Mutating a nanobody against a TPR_REGION domain-containing protein

Target, a TPR_REGION domain-containing protein: MRSIITKAPSQIKVISVLFAIVYANKDRVDRHLELGKRFLAKGQFGDALSHYHAAIDLDPLNYQTLYRRATVYLAMGKSKSALPDLDKVVELKGDFTAVSLPF

Starting nanobody, numbered sequentially: DVQLVESGGGLVHPGGSLRLSCAASGRTSSLNAMGWFRQAPGKDREFVAAILLGLGYTYYADSVQGRFTISRDNDKNSVYLQMNSLKPEDTAVYYCAAAKQAYSVSDPSQYQYWGRGTQVTVSS

The two are predicted to dock like this:
Amino acid sequence: MRSIITKAPSQIKVISVLFAIVYANKDRVDRHLELGKRFLAKGQFGDALSHYHAAIDLDPLNYQTLYRRATVYLAMGKSKSALPDLDKVVELKGDFTAVSLPF
Amino acid sequence: DVQLVESGGGLVHPGGSLRLSCAASGRTSSLNAMGWFRQAPGKDREFVAAILLGLGYTYYADSVQGRFTISRDNDKNSVYLQMNSLKPEDTAVYYCAAAKQAYSVSDPSQYQYWGRGTQVTVSS
């Protein structure tokens, strides 16, 4: 029997669901990043952090999101809170020059 | 343990300018933010502007954006509010405020230290 034919539709549906999940997470991350930027620009640091926390939960290895969260901590004067995020950015992109900028 | 003293208020015609000063003294090294709030008679205290004392980022209420500029003197623990293009609606007592930590620069409840205020009157 053609078990490949029986499994091919199921595998196609799984791949399609995985693409939809990845695409939906990317869109949700982008929305959180935009809202986080808007709240940071208004000096609403608590709201900015909430959105960046959510973006990091959805995509924990996105070094750009980690960098943005660190910039909120730096704006608040919380240098110690920013360091773990900046350390992770350097680990992910060893020559990312924006991470080396001063306090 | 932190004292704030405002100065520079006064009477000015519409379209005029004033520069407010706020001198901070005491244990100022614990401060992360300073700002200005104002209160007109019969109204709630409202946010005007804030500056973060670390990196110097500035924030403004929509009603003053483009007309007012907040700045600091790194050498003197002083914060200034340059007010240009003044309108009668800007008439209020202006308060300097300082916070050890602010999760929202526009929320007066997050500021622990307050000056006594200085009157600004914009009138013909």
């Amino acid at each position: 029997m053609r078990s490949i034919i029986t499994k091919a539709p199921s595998q196609i549906k799984v791949i399609s669901v995985l693409f939809a999940i990845v695409y939906a997470n990317k869109d949700r991350v982008d929305r959180h990043l935009e809202l986080g930027k808007r709240f940071l620009a208004k000096g609403q640091f608590g709201d900015a952090l909430s959105h960046y926390h959510a973006a990091i939960d959805l995509d924990p290895l996105n070094y750009q999101t980690l960098y943005r969260r660190a910039t909120v901590y730096l704006a608040m004067g919380k240098s110690k809170s920013a360091l773990p995020d900046l350390d992770k950015v350097v680990e992910l992109k060893g020559d990312f020059t924006a991470v080396s900028l001063p306090f | 343990d932190v004292q704030l003293v405002e100065s520079g208020g006064g009477l000015v015609h519409p379209g005029g300018s004033l520069r407010l000063s706020c001198a901070a003294s005491g244990r100022t090294s614990s401060l992360n933010a300073m700002g200005w709030f104002r209160q007109a008679p019969g109204k709630d205290r409202e946010f005007v502007a804030a500056i973060l004392l670390g990196l110097g980022y500035t924030y403004y209420a929509d009603s003053v954006q483009g007309r007012f500029t907040i700045s600091r003197d790194n050498d003197k623990n002083s914060v200034y509010l340059q007010m240009n293009s003044l309108k009668p609606e800007d008439t209020a007592v202006y308060y300097c405020a300082a916070a050890k930590q602010a999760y929202s620069v526009s929320d007066p409840s997050q500021y622990q230290y307050w000056g006594r205020g200085t009157q600004v009157t914009v009138s013909s």

All structures and binding changes here are computed predictions, not measurements.

Mutant 1. The binder receives Asn32→Arg in CDR1, Tyr57→Leu in CDR2 and Ser106→Thr in CDR3. Asn32 grazes target Met76 and Gly77, Tyr57 rests on target Ala75, and Ser106 hydrogen-bonds to target Gln44. This form is predicted to perform worse than the starting nanobody, which remains the working design. No reliable pose emerges to explain why.

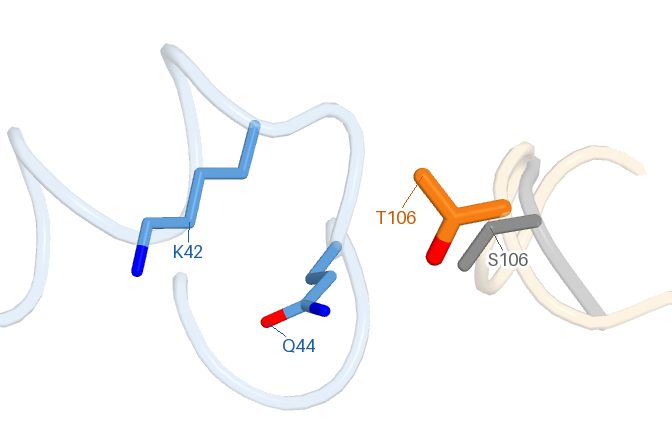
Ser106→Thr near target Lys42 and Gln44, with the old side chain gray, the new one orange and target residues blue. In every panel, a dashed line is a polar contact in that particular model; a bond that most other predictions lack is treated as absent in the text.

Mutant 2. Tyr59→Asn replaces a CDR2 ring lying against target Ala41, Lys42, Gly43 and Phe45. In CDR3, Gln101→Asn and Ser104→Thr alter hydrogen-bond partners of the target's Met76 backbone and Gln44, respectively. Given these mutations, the mutant is expected to fall far short of the working design. Its placement is uncertain, but losing the broad ring plausibly contributes.

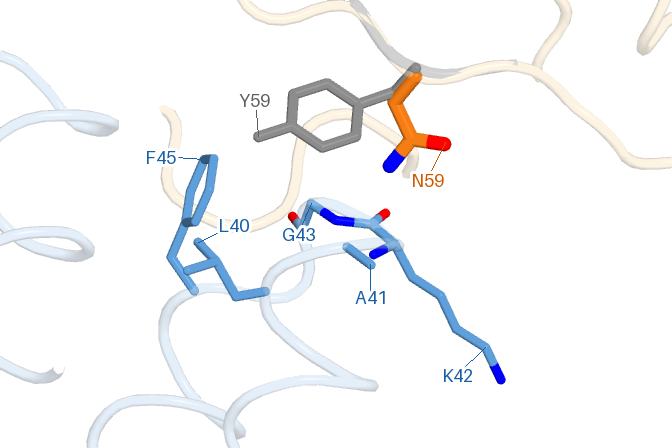
Tyr59→Asn, overlaid on the earlier pose, near target Ala41 and Phe45.

Mutant 3. Gln101→Trp comes with Tyr103→Ser. Gln101 hydrogen-bonds to the target's Met76 backbone and touches its Lys78; Tyr103 leans on target Gly46 and Met76 and bonds backbone to backbone with target Phe45 and Gly46. All told, the mutant is predicted to bind more strongly, and it becomes the working design. Trp101 lies against target Gly77 and Lys78, while Ser103 keeps the backbone bonds, which need no ring. Binder Asn32 gains a hydrogen bond to the target's Ala75 backbone, and binder Leu55 now touches that alanine. The loops may seat better, though neither mutation can be credited alone.

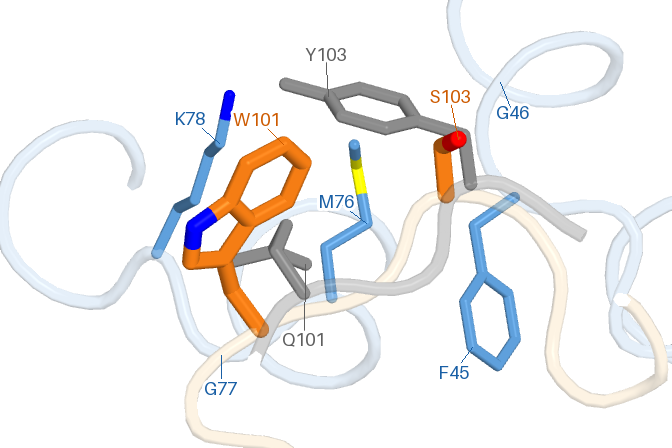
Tyr103→Ser and Gln101→Trp near target Phe45, Gly46, Gly77 and Lys78.

Mutant 4. Asn32→Tyr replaces the amide bonded to target Ala75, and Ala102→Ser alters a CDR3 residue whose backbone pairs with that of target Met76. Together they yield a binder expected to grip far less firmly than the working design. The model cannot place it confidently; tyrosine may be too large to reproduce asparagine's bond.

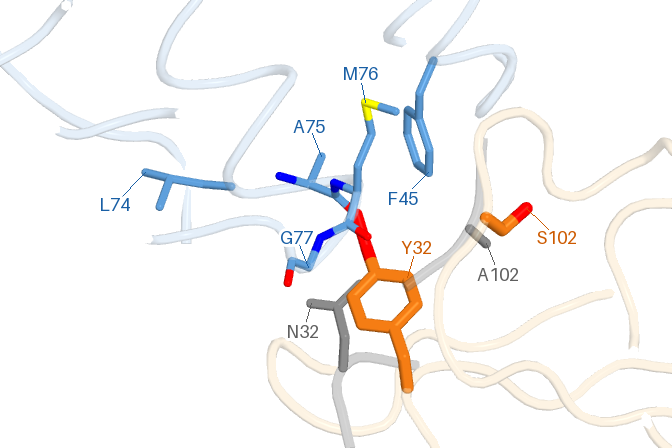
Asn32→Tyr and Ala102→Ser near target Ala75, Met76 and Gly77.

Mutant 5. Leu52→Phe and Tyr57→Arg change CDR2, where Leu52 sits against target Phe45 and Ala75 and Tyr57 now only brushes target Thr71. Introducing them sharply decreases predicted affinity. No dependable pose results, but a rigid phenyl ring might crowd the spot that leucine fills.

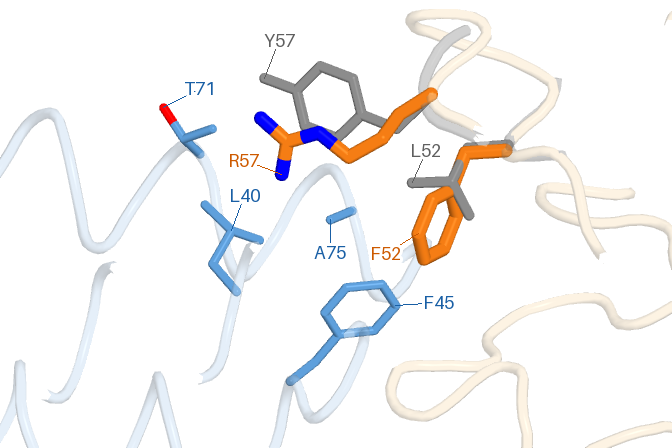
Leu52→Phe and Tyr57→Arg, overlaid on the earlier pose, near target Phe45, Thr71 and Ala75.

Mutant 6. Asn32→Leu removes the polar group bonded to target Ala75, while Leu52→Phe enlarges the side chain facing target Phe45. Against the target, this form is predicted to perform far worse than the working design. Its contacts are unresolved. Phe52 is again a suspect, but so is Leu32, whose side chain cannot hydrogen-bond.

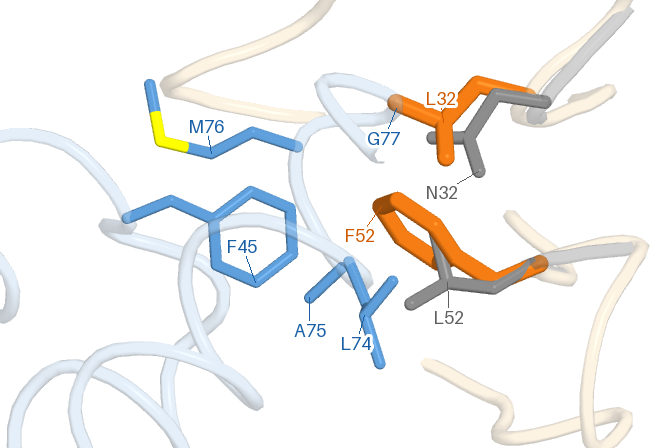
Asn32→Leu and Leu52→Phe, overlaid on the earlier pose, near target Phe45, Ala75 and Gly77.

Mutant 7. Asn32→Thr and Leu52→Trp replace the same two neighbours of target Ala75. With this pair, binding is expected to fall well below that of the working design. There is no trustworthy pose, though threonine may be too short to reach the target backbone and tryptophan too bulky to fit.

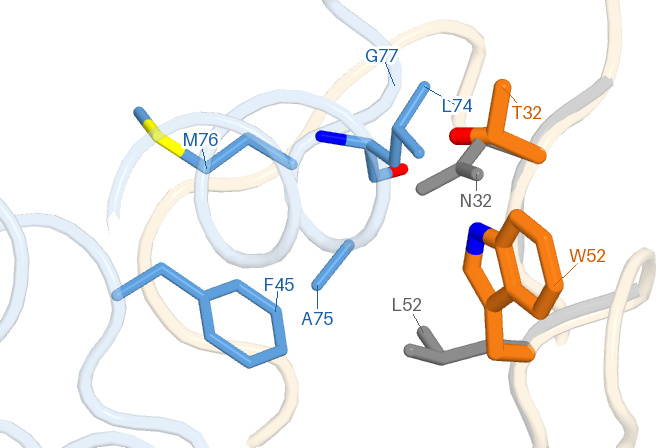
Leu52→Trp and Asn32→Thr, overlaid on the earlier pose, near target Phe45, Ala75 and Gly77.

Mutant 8. Ser103→Pro, Ser104→Pro and Val105→Glu rewrite a CDR3 stretch that pairs with the target backbone at Gly43, Phe45 and Gly46 and hydrogen-bonds to target Gln44. Overall, modelled binding is far weaker. The complex is poorly defined, but proline lacks a backbone NH and restricts loop shape, so it probably disrupts the pairing.

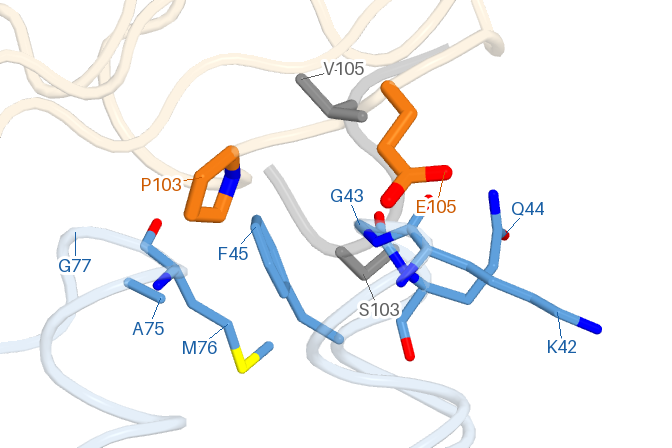
Ser103→Pro and Val105→Glu, overlaid on the earlier pose, near target Gly43, Gln44 and Phe45.

Mutant 9. Leu52→Arg, Leu55→Met and Tyr59→Leu all fall in CDR2. Between them, the old leucines cover target Phe45, Leu74 and Ala75, while Tyr59 hydrogen-bonds to the target's Leu40 backbone. The resulting binder is predicted to hold the target much less firmly than the working design. No clear pose is found; placing arginine's charge on a nonpolar patch is one likely cost.

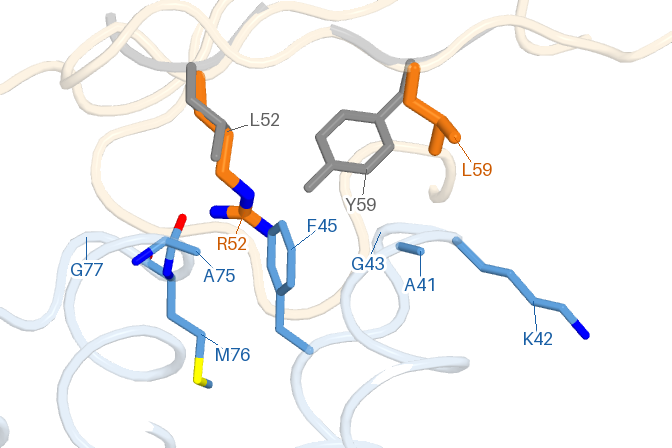
Tyr59→Leu and Leu52→Arg, overlaid on the earlier pose, near target Ala41, Phe45 and Ala75.

Mutant 10. Ala102→Tyr and Val105→His put rings on residues whose backbones bond to target Met76 and Gly43, respectively. Introducing them greatly lowers computed affinity. The geometry is uncertain, but large rings may keep the two backbones apart.

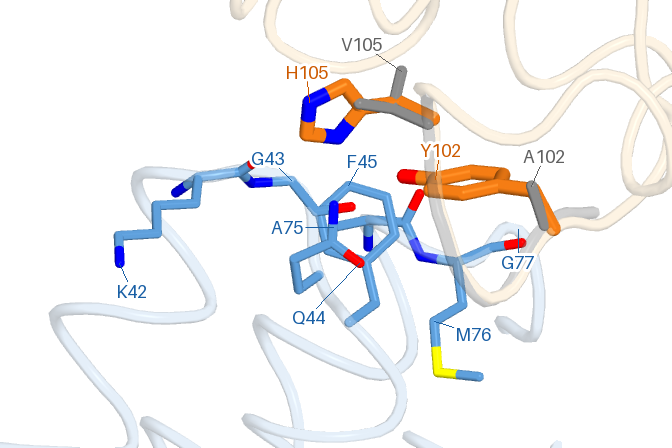
Ala102→Tyr and Val105→His, overlaid on the earlier pose, near target Gly43, Phe45 and Met76.

Mutant 11. Ser30→Arg changes a CDR1 residue with no lasting target contact, and Ser103→Glu changes the backbone partner of target Phe45 and Gly46. In the model, this form performs worse than the working design. Arg30 still finds no steady partner, while Glu103 keeps the backbone bonds and also touches target Met76. These contacts do not explain the decline.

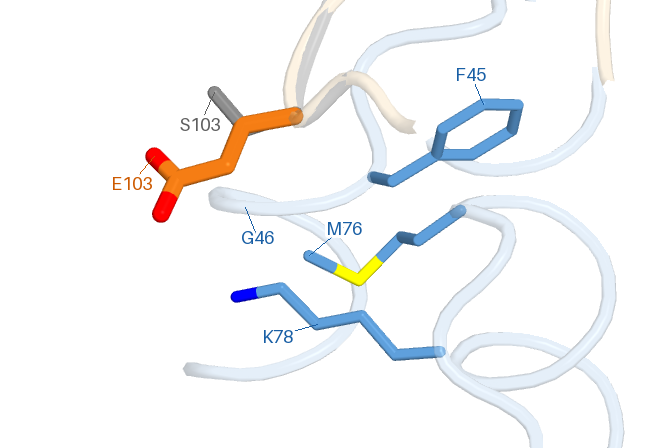
Ser103→Glu near target Phe45, Gly46, Met76 and Lys78.

Mutant 12. Tyr59→Arg joins Lys100→Leu and Trp101→Tyr. Tyr59 spans target Leu40 to Gly43 and Phe45, Lys100 skims target Met76 and Gly77, and Trp101 covers target Gly77 and Lys78. Given these mutations, the mutant is expected to trail the working design badly. Its pose is unsettled, though flexible, charged arginine may be a poor substitute for a flat ring.

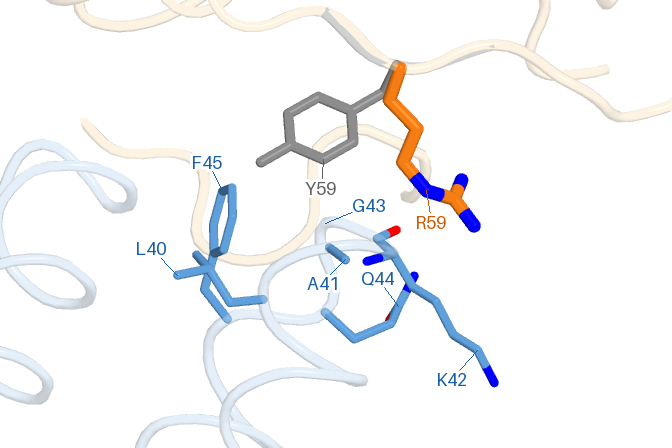
Tyr59→Arg, overlaid on the earlier pose, near target Leu40, Lys42 and Phe45.

Mutant 13. Gly54→Leu and Tyr57→Trp add bulk to CDR2, where Gly54 has no stable contact and Tyr57 just reaches target Thr71. All told, the mutant is predicted to bind more strongly, and both mutations carry forward. Leu54 meets the target's Phe103, and Trp57 spreads across target Leu40, Thr71 and Ala75. The pair probably buries nonpolar surface that was previously little used.

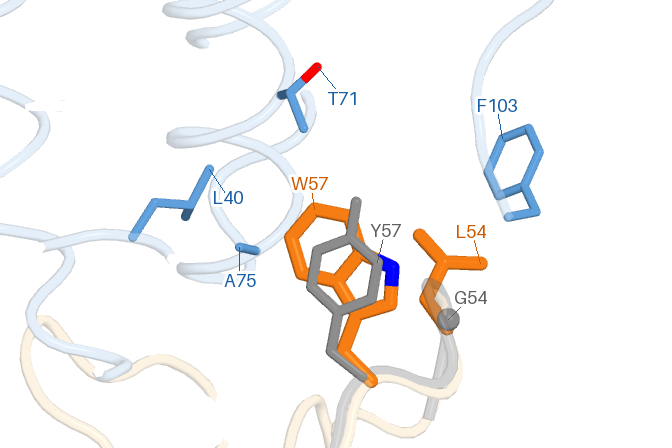
Tyr57→Trp and Gly54→Leu near target Leu40, Thr71, Ala75 and Phe103.

Mutant 14. Leu55→Arg replaces a contact with target Leu74 and Ala75, and Tyr59→Glu replaces the ring beside target Lys42 and Phe45. They yield a binder expected to grip far less firmly than the working design. It has no reliable placement, but both mutations put charges where uncharged side chains fitted, which is probably costly even with a target lysine nearby.

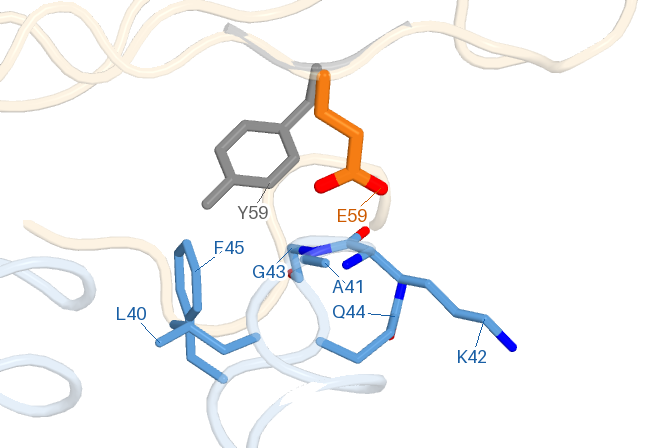
Tyr59→Glu, overlaid on the earlier pose, near target Leu40, Lys42 and Phe45.

Mutant 15. Leu52→Ile, Trp101→Glu and Ala102→Val come together. Leu52 touches target Phe45 and Ala75, Trp101 lies on target Gly77 and Lys78, and Ala102 bonds to the target's Met76 backbone. Introducing them increases predicted affinity, making this the working design. Those contacts persist, Val102 additionally reaches target Phe45, and binder Leu54 now meets target Leu74. Valine may fill a small gap and glutamate may complement the lysine's charge, but their contributions cannot be separated.

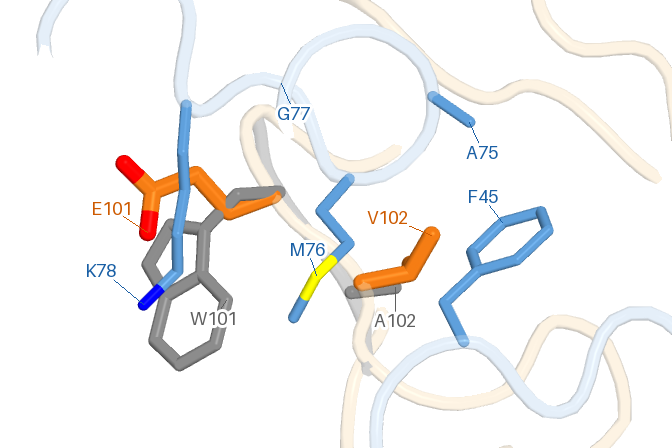
Trp101→Glu and Ala102→Val near target Phe45, Met76 and Lys78.

Mutant 16. Ile52→Gly removes the side chain against target Phe45 and Ala75, while Ser103→Val alters the backbone partner of target Phe45 and Gly46. This form is predicted to perform far worse than the working design. Val103 keeps its bonds and touches target Met76, but Gly52 loses steady contact. Binder Trp57 trades target Leu40 and Thr71 for Phe45 and a bond to the Ala75 backbone, and binder Leu54 leaves target Leu74. This suggests that Ile52 also supports the surrounding CDR2 arrangement.

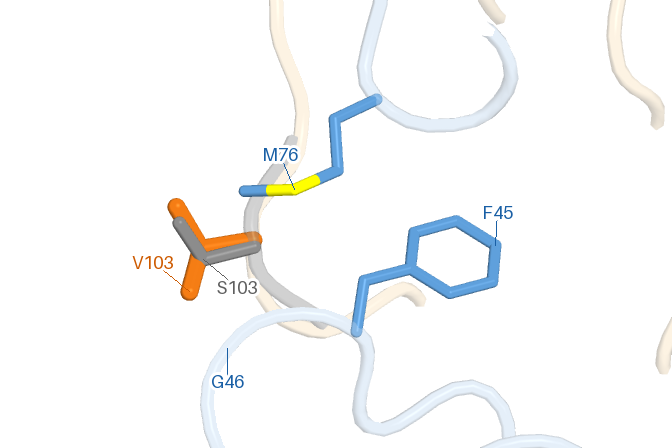
Ser103→Val near target Phe45, Gly46 and Met76.

Mutant 17. Tyr59→Asn is paired with Ser104→Glu. Tyr59 bonds to the target's Leu40 backbone and covers its Ala41 to Gly43 and Phe45; Ser104 now only grazes target Gly43 and Gln44. On balance, modelled binding is weaker. Asn59 hydrogen-bonds to the target's Ala41 backbone and Glu104 touches target Gln44, apparently too little to replace the ring's coverage.

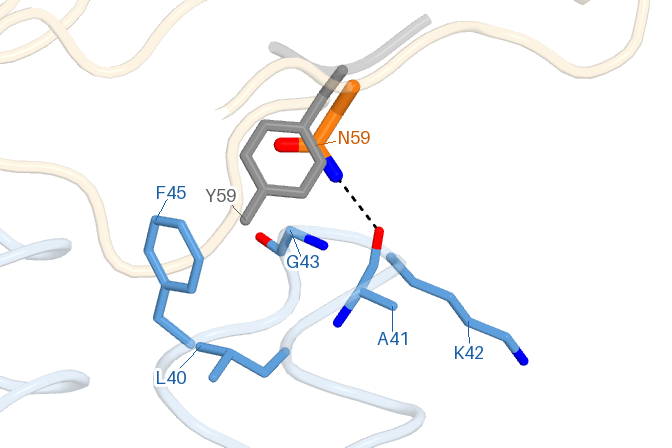
Tyr59→Asn near target Leu40, Ala41 and Phe45.

The best design is mutant 15, predicted to bind far better than the start. It carries Leu52→Ile, Gly54→Leu, Tyr57→Trp, Gln101→Glu, Ala102→Val and Tyr103→Ser.

Final sequence: DVQLVESGGGLVHPGGSLRLSCAASGRTSSLNAMGWFRQAPGKDREFVAAIILLLGWTYYADSVQGRFTISRDNDKNSVYLQMNSLKPEDTAVYYCAAAKEVSSVSDPSQYQYWGRGTQVTVSS

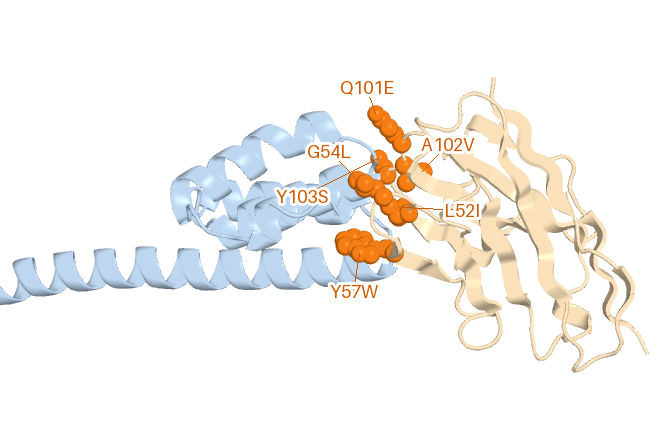
The final complex, with the target pale blue, the binder pale orange and side chains that differ from the start as orange spheres.

The predictions favor a binder that combines nonpolar packing with hydrogen bonds to the target's backbone. In CDR2, that means leucine or isoleucine at 52 against target Phe45 and Ala75, leucines at 54 and 55 beside target Leu74, tryptophan at 57, and tyrosine at 59 along target Leu40 to Gly43. In CDR1, they favor keeping Asn32 for its bond to target Ala75. In CDR3, compact Val102, Ser103 and Val105 allow backbone pairing, while position 101, beside target Lys78, accepts tryptophan or glutamate.

The predictions disfavor aromatic residues, arginine or glycine at binder position 52, new charges on the CDR2 contact face, replacement of Asn32 or Tyr59, rings at 102 and 105, and prolines at 103 and 104. Because every mutant combines mutations, each single-position preference is an inference.